Nanobody mutations at the surface of an actinomycete holo-[acyl-carrier-protein] synthase

The target is holo-[acyl-carrier-protein] synthase from Actinomycetes, an enzyme that attaches the phosphopantetheine arm to acyl carrier proteins. The site considered here comprises a helix, neighbouring strands and loops, and the end of the chain.

Target sequence: MTRLGVDVLGVDELSALLNRPWFRRFVYAEEEIATAADFGPTRAQEFLAGRFAGKEAVIKVLRLGVRAGVTPAQIAILRDPDGFPSVRLRGGAALRAAQLNIGAVHLSLAHKGNLVVAVAVATDAAEL

Starting nanobody: QVQLQESGGGLVQAGGSLRLSCAASGTIFSEAVAGWYRQAPGKQREWVAGITSDGSTNYADFVKGRFTISRDNAKNTVFLQMNSLKPEDTAVYYCNRLNYGPPRGGTPWGKGTQVTVSS

In silico complex, binder last:
């Protein structure tokens, strides 16, 4: 089974919330915050907005409606050696993926003007 | 290198119960999502149940309600209580941690423990 999730976000929609430590801790993995800390303010905002859109797309793949025990921080969007997004699932997000027989989640991001688009695709668990 | 050792399997009649244990060397389960898997002859290994480090649990649809996963973090041990066993539960049962995405270094599988449910 192939699963799909899409999200579109204005880069500046999160500007006020990104200044709040509680929002950053709830939404972002430590690796994402550390990467953003290496950027200037404009690039950091664009990066974190992109990661937020990516998490929303993955949440749709995991069919996470109102579900206790899962936070966006459990969906870590890291960078592979070539700089492309790579999804790591933790905690309750990993449990949900296992329940759905998901083997991997793939993500692509695109930016144009003030918008970021995130597309997430999941494939079934391969043979172990 | 971490080693996983499953135990507690055996032969049981349908409707019976078994309690599986998984001991891990080191601290592999202390902050990880731990899981139980099973593999029947000629089939792929499939996920059975999982438990987070803080105790949240989830189960595959086919076993929900009959099995209960639990953990003892002090002993780095994970358990599977299996009730109302059916012949289709016959498989080798394995534990491991759930691993989704990078870094992709899996813990080697243990030998597993055989569960055989007779009619």
């Amino acid at each position: 089974m192939t699963r799909l999730g899409v999200d579109v976000l204005g880069v500046d929609e999160l500007s006020a919330l990104l200044n709040r430590p509680w929002f950053r801790r709830f939404v972002y993995a430590e690796e994402e915050i550390a990467t953003a800390a290496d950027f200037g303010p404009t690039r950091a905002q664009e990066f974190l907005a992109g990661r937020f859109a990516g998490k929303e797309a993955v949440i749709k793949v995991l069919r996470l409606g109102v579900r206790a025990g899962v936070t966006p921080a459990q969906i870590a969007i890291l960078r592979d050696p070539d700089g492309f997004p790579s999804v790591r699932l933790r905690g309750g997000a990993a449990l949900r993926a296992a329940q759905l027989n998901i083997g991997a989640v793939h993500l692509s991001l695109a930016h144009k003007g003030n918008l970021v688009v995130a597309v997430a695709v999941a494939t079934d668990a391969a043979e172990l | 290198q971490v080693q996983l050792q499953e135990s507690g399997g055996g032969l049981v009649q349908a409707g019976g119960s078994l309690r599986l244990s998984c001991a891990a060397s080191g601290t592999i389960f202390s902050e990880a999502v731990a899981g139980w898997y099973r593999q029947a002859p000629g089939k792929q290994r499939e996920w059975v149940a999982g438990i987070t480090s803080d105790g949240s649990t989830n189960y595959a649809d086919f076993v929900k309600g009959r099995f209960t996963i639990s953990r003892d973090n002090a002993k780095n041990t994970v358990f599977l209580q299996m009730n109302s066993l059916k012949p289709e539960d016959t498989a080798v049962y394995y534990c491991n941690r759930l691993n989704y995405g990078p870094p992709r270094g899996g813990t080697p599988w243990g030998k597993g423990t055989q569960v055989t449910v007779s009619s």

Residues are numbered sequentially along each chain, not by an antibody scheme. All structures and binding effects described here, however plausible, are computed and have not been measured. Each design mutates the baseline, the best nanobody up to that point, and is compared with it.

The first design changes glycine 105 to proline in CDR3, where the glycine makes no lasting contact with the target. Computed binding goes down. Proline makes none either, so contacts do not explain the loss, although its ring may restrict the loop.

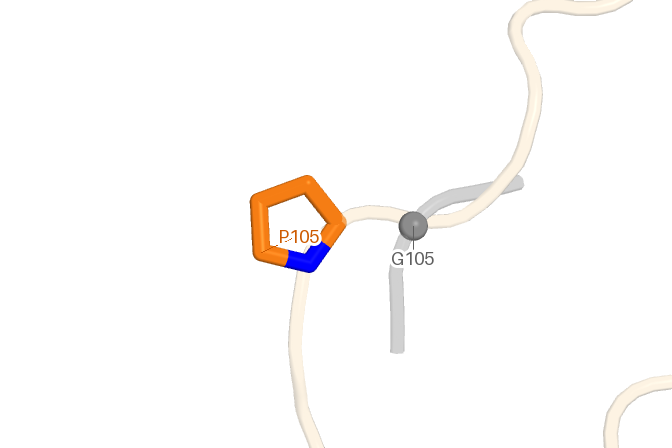
Glycine 105 to proline, with no target residue near enough to draw, in close-up colours of gray for the old side chain, orange for the new and blue for the target. These views use one predicted model apiece and draw its polar contacts as dashes; only those that persist from model to model count as bonds in the text.

The next mutation is asparagine 58 to threonine in CDR2. The asparagine lies against target Leu95 and Gln99 and hydrogen-bonds to the latter. The modelled interaction gets weaker. Threonine keeps only Leu95, and binder Leu98 and Trp109 also lose contacts, suggesting that this short, branched side chain cannot span the helix surface.

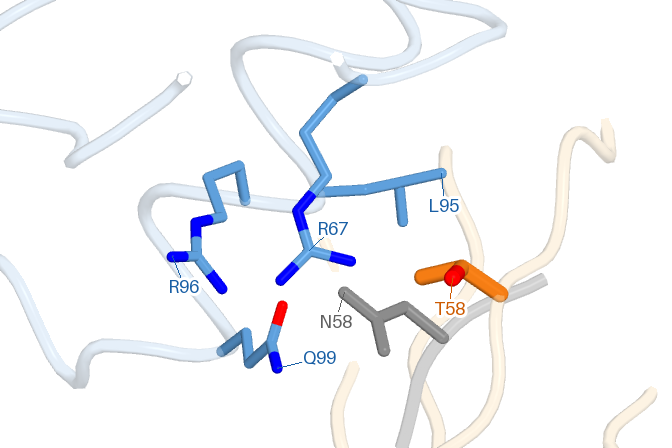
Asparagine 58 to threonine, beside target Leu95 and Gln99.

Another design combines asparagine 58 to proline with three CDR3 mutations: leucine 98 to tryptophan, tyrosine 100 to leucine and proline 103 to serine. Besides the Asn58 contacts, this involves Leu98 against target Ala94, Leu95 and Ala98, Tyr100 between target Leu89 and Ile102, and Pro103 against target Arg88. The combination is predicted to impair binding severely. No reliable bound arrangement emerges, and no single mutation can be blamed.

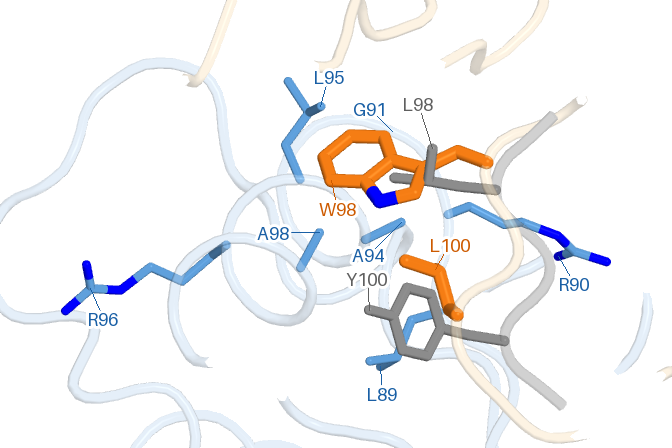
Tyrosine 100 to leucine and leucine 98 to tryptophan, overlaid on the earlier pose near target Leu89, Ala94, Leu95 and Ala98.

Glycine 50 to alanine adds a methyl group where CDR2 just grazes target Leu95. Computed binding goes down sharply. The nanobody can no longer be placed with confidence, perhaps because there is no room for a side chain here.

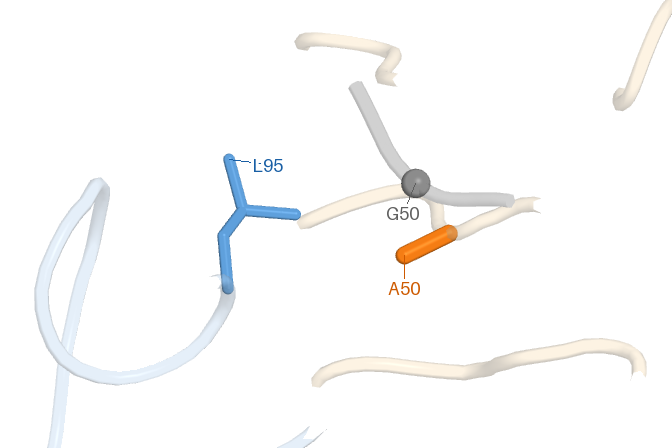
Glycine 50 to alanine, beside target Leu95.

Isoleucine 51 to leucine, leucine 98 to isoleucine, glycine 101 to serine and proline 103 to asparagine come together. Binder Ile51 brushes target Leu95, Leu98 meets the helix, Gly101 skims target Val87 and Arg88, and Pro103 rests on Arg88. The modelled interaction weakens. Ile98 gives up Leu95, Asn103 leaves Arg88, and binder Pro102 loses its backbone hydrogen bond to that arginine. These losses may outweigh small gains elsewhere in CDR3.

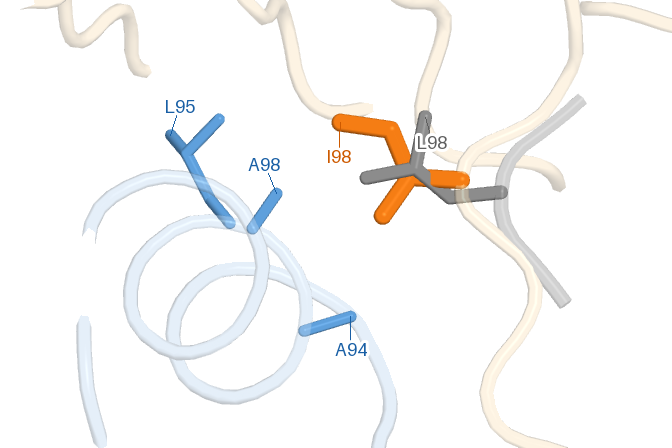
Leucine 98 to isoleucine, facing target Ala94, Leu95 and Ala98.

Asparagine 58 to leucine replaces the amide that touches target Leu95 and hydrogen-bonds to Gln99. This is predicted to improve binding, and the design becomes the baseline. Leucine touches both residues without the hydrogen bond, so a nonpolar side chain of similar size probably suits the surface around Leu95 better.

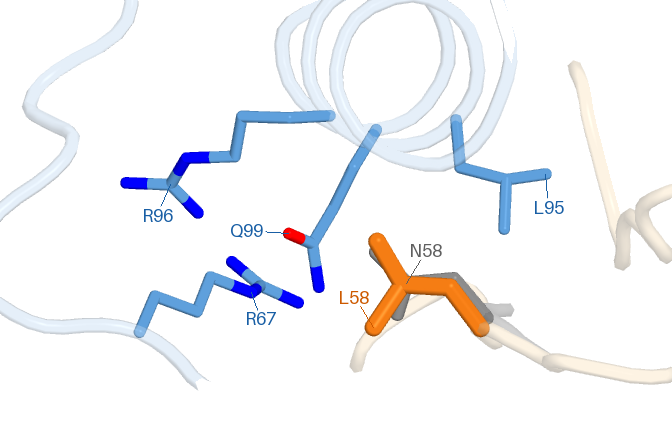
Asparagine 58 to leucine, beside target Leu95 and Gln99.

The following design makes serine 53 to glycine, serine 56 to leucine, leucine 98 to isoleucine and glycine 106 to asparagine. Ser53 and Gly106 have no stable contacts, Ser56 grazes target Leu95, and Leu98 covers target Ala94, Leu95 and Ala98. Computed binding goes up, and all four mutations are carried forward. Leu56 now meets target Gly69 and Leu95, while Ile98 keeps the alanines and Leu58 slips off Gln99. Binder Arg97 also no longer sits near the like-charged target Arg88. Added nonpolar contact and reduced repulsion may both help, but no mutation is isolated.

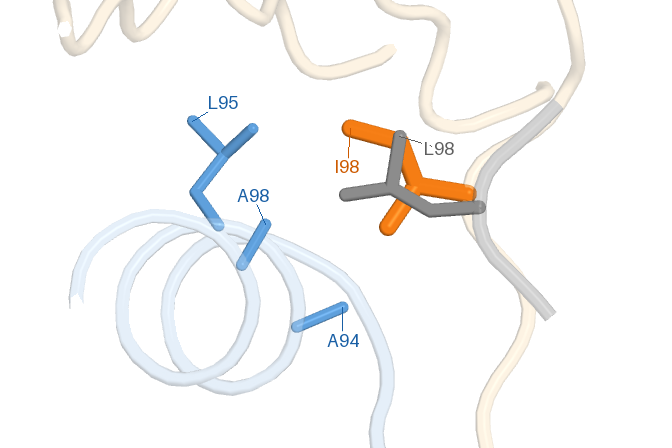
Leucine 98 to isoleucine, shown with target Ala94, Leu95 and Ala98.

Next come glycine 53 to serine, leucine 56 to arginine, leucine 58 to glycine and isoleucine 98 to glycine. Gly53 has no regular partner, while the other three cover target Gly69, Ala94, Leu95 and Ala98 between them. The modelled interaction gets much weaker. No dependable complex is found, plausibly because so much nonpolar contact with the helix disappears at once.

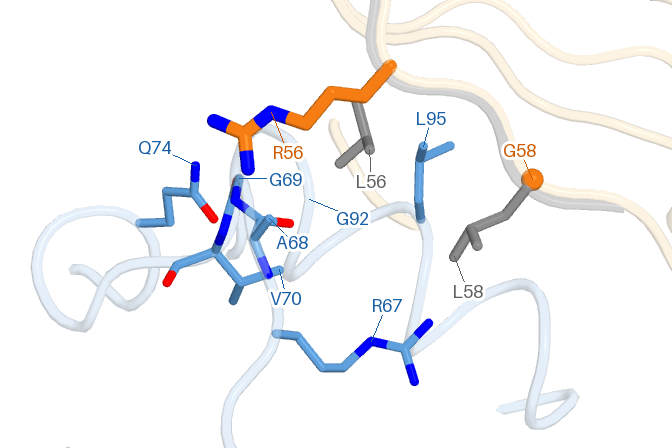
Leucine 56 to arginine and leucine 58 to glycine, overlaid on the earlier pose near target Gly69, Gly92 and Leu95.

Threonine 107 to valine alters a CDR3 residue that stays clear of the target. Computed binding is essentially unchanged, and the baseline stands. The similarly shaped valine also stays clear, which probably explains the indifference.

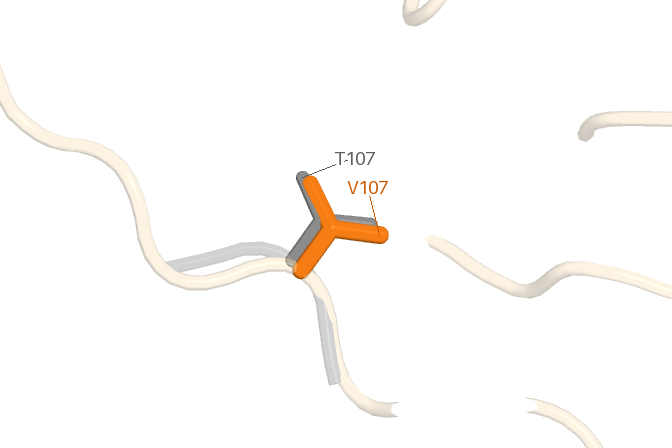
Threonine 107 to valine, with no target residue near enough to draw.

A further design joins alanine 34 to methionine, leucine 56 to arginine, glycine 101 to glutamine and proline 102 to threonine. Ala34, in CDR1, has no steady partner, Leu56 touches target Gly69 and Leu95, and Gly101 skims the strand. Pro102 contacts target Ser86 and hydrogen-bonds through its backbone to Arg88. Together the mutations are predicted to impair binding. Arg56 hydrogen-bonds to the Gly69 backbone, Gln101 meets Arg88, and Thr102 bonds to target Ser86, Val87 and Val105. These gains apparently fail to offset Arg56 leaving Leu95 and binder Pro103 leaving Arg88.

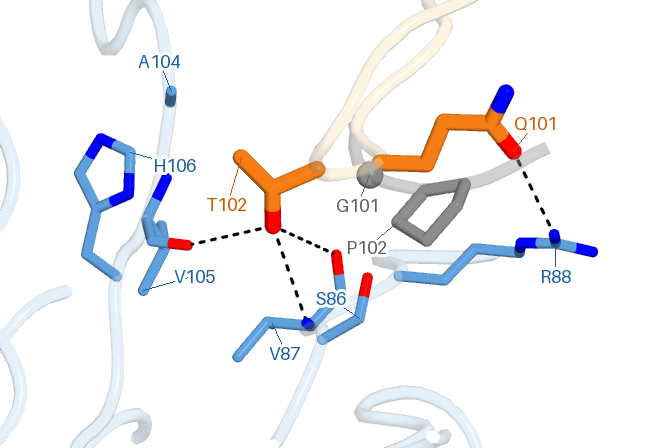
Proline 102 to threonine and glycine 101 to glutamine near target Ser86, Val87, Arg88 and Val105, with the old binder overlaid on the new pose.

Proline 102 to isoleucine changes that same partner of target Ser86 and Arg88 on its own. Computed binding goes down. Isoleucine only brushes them, the hydrogen bond disappears, and binder Pro103 loses Arg88. The proline ring likely shapes the loop to fit the strand.

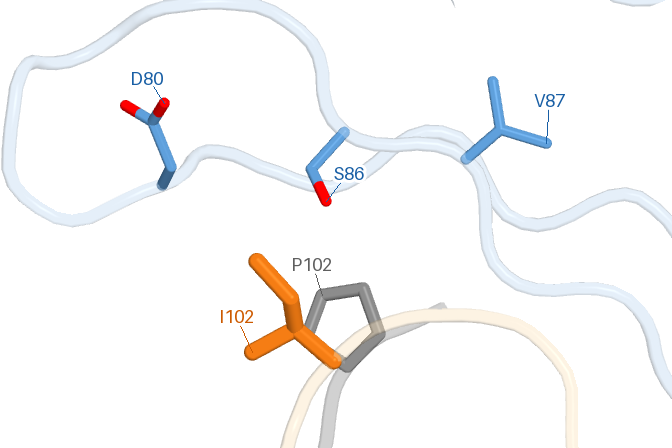
Proline 102 to isoleucine, near target Ser86 and Val87.

Leucine 58 to phenylalanine enlarges a side chain resting on target Leu95. The modelled interaction gets weaker. Phenylalanine reaches target Arg96 and Gln99 as well, so lost contacts are not the explanation; the rigid ring may simply fit less well.

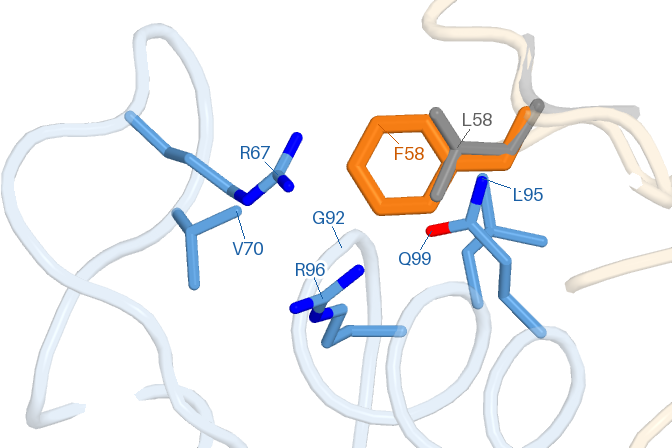
Leucine 58 to phenylalanine, among target Leu95, Arg96 and Gln99.

Tyrosine 100 to serine replaces a residue nestled among target Leu89, Ala94, Ala97, Ile102 and Gly103. The tyrosine pairs backbones with Leu89 and hydrogen-bonds to the backbone of target Ala98 and Ile102. The mutation is predicted to impair binding. Serine retains only a touch on Leu89, and both neighbouring binder prolines lose contacts, suggesting that the tyrosine fills a pocket and anchors CDR3.

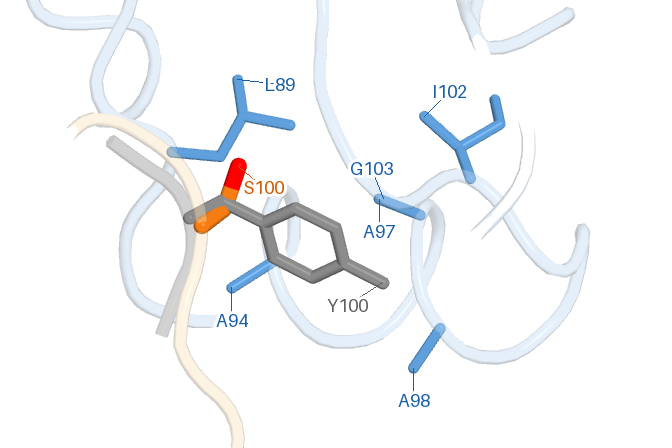
Tyrosine 100 to serine, surrounded by target Leu89, Ala94, Ala97 and Ile102.

Threonine 52 to serine removes a methyl group from a CDR2 residue lying against target Gly91 and Leu95. Computed binding goes up, giving a new baseline. Serine keeps both contacts, binder Glu31 gains a salt bridge to target Arg90, and Leu58 regains Gln99, although binder Val33, Trp47 and Ile98 shed some packing. The smaller side chain may let the nanobody settle differently against the helix.

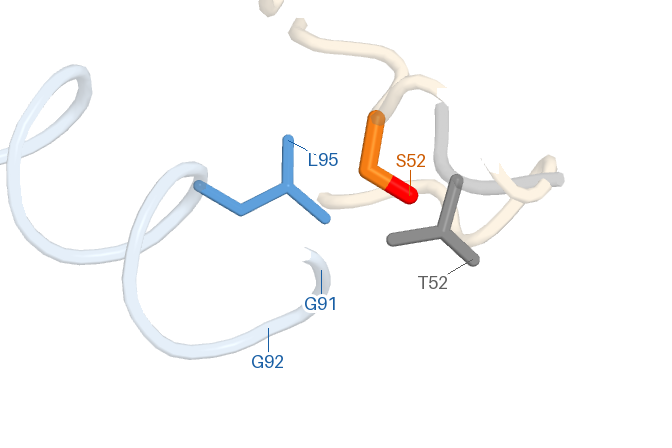
Threonine 52 to serine, beside target Gly91 and Leu95.

Glycine 53 to serine and leucine 56 to arginine are then combined with glycine 101 to phenylalanine and asparagine 106 to proline. In this baseline Gly53 has no lasting contact, Leu56 meets target Gly91, Gly101 skims target Val87 and Arg88, and Asn106 grazes target Ala125. The modelled interaction weakens. Arg56 bonds to the target Gly69 backbone, Phe101 meets Arg88 and Pro106 reaches target Leu128, but binder Pro102 loses its packing against target Leu78 and Arg88. The loop may be displaced, though the cause is not isolated.

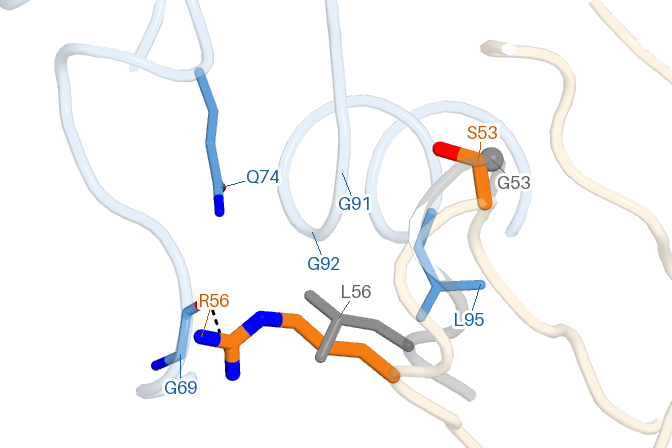
Leucine 56 to arginine and glycine 53 to serine, near target Gly69, Gly91 and Leu95.

The best design overall is the one that introduces Ser52, and it also carries Gly53, Leu56, Leu58, Ile98 and Asn106. Its interface is confidently modelled, and its predicted binding is far stronger than that of the starting nanobody.

Final nanobody: QVQLQESGGGLVQAGGSLRLSCAASGTIFSEAVAGWYRQAPGKQREWVAGISGDGLTLYADFVKGRFTISRDNAKNTVFLQMNSLKPEDTAVYYCNRINYGPPRGNTPWGKGTQVTVSS

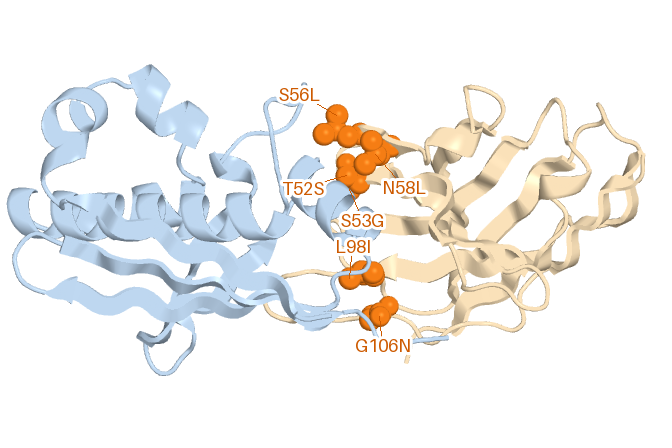
The final complex, with the target pale blue, the binder pale orange and side chains that differ from the start as orange spheres.

The predictions favor a binder with tyrosine at position 100, filling the space between target Leu89 and Ile102 and hydrogen-bonding to the backbone, and proline at 102 against target Arg88. Around target Gly91, Leu95 and Gln99, they favor glycine at binder position 50, a small serine at 52 and a medium-sized nonpolar leucine at 58. Leu56 and Ile98 are compatible, though neither is tested alone. Binder Glu31 complements target Arg88 and Arg90, while framework Arg45, Tyr94 and Trp109 meet target Leu128.

The predictions disfavor even an alanine at binder position 50, threonine or phenylalanine at 58, serine at 100, isoleucine at 102 and proline at 105. Arginine at 56 and replacements for Gly101 appear only in designs with weaker computed binding, but always alongside other mutations. On this surface, close fit appears to matter more than extra bulk or additional hydrogen bonds.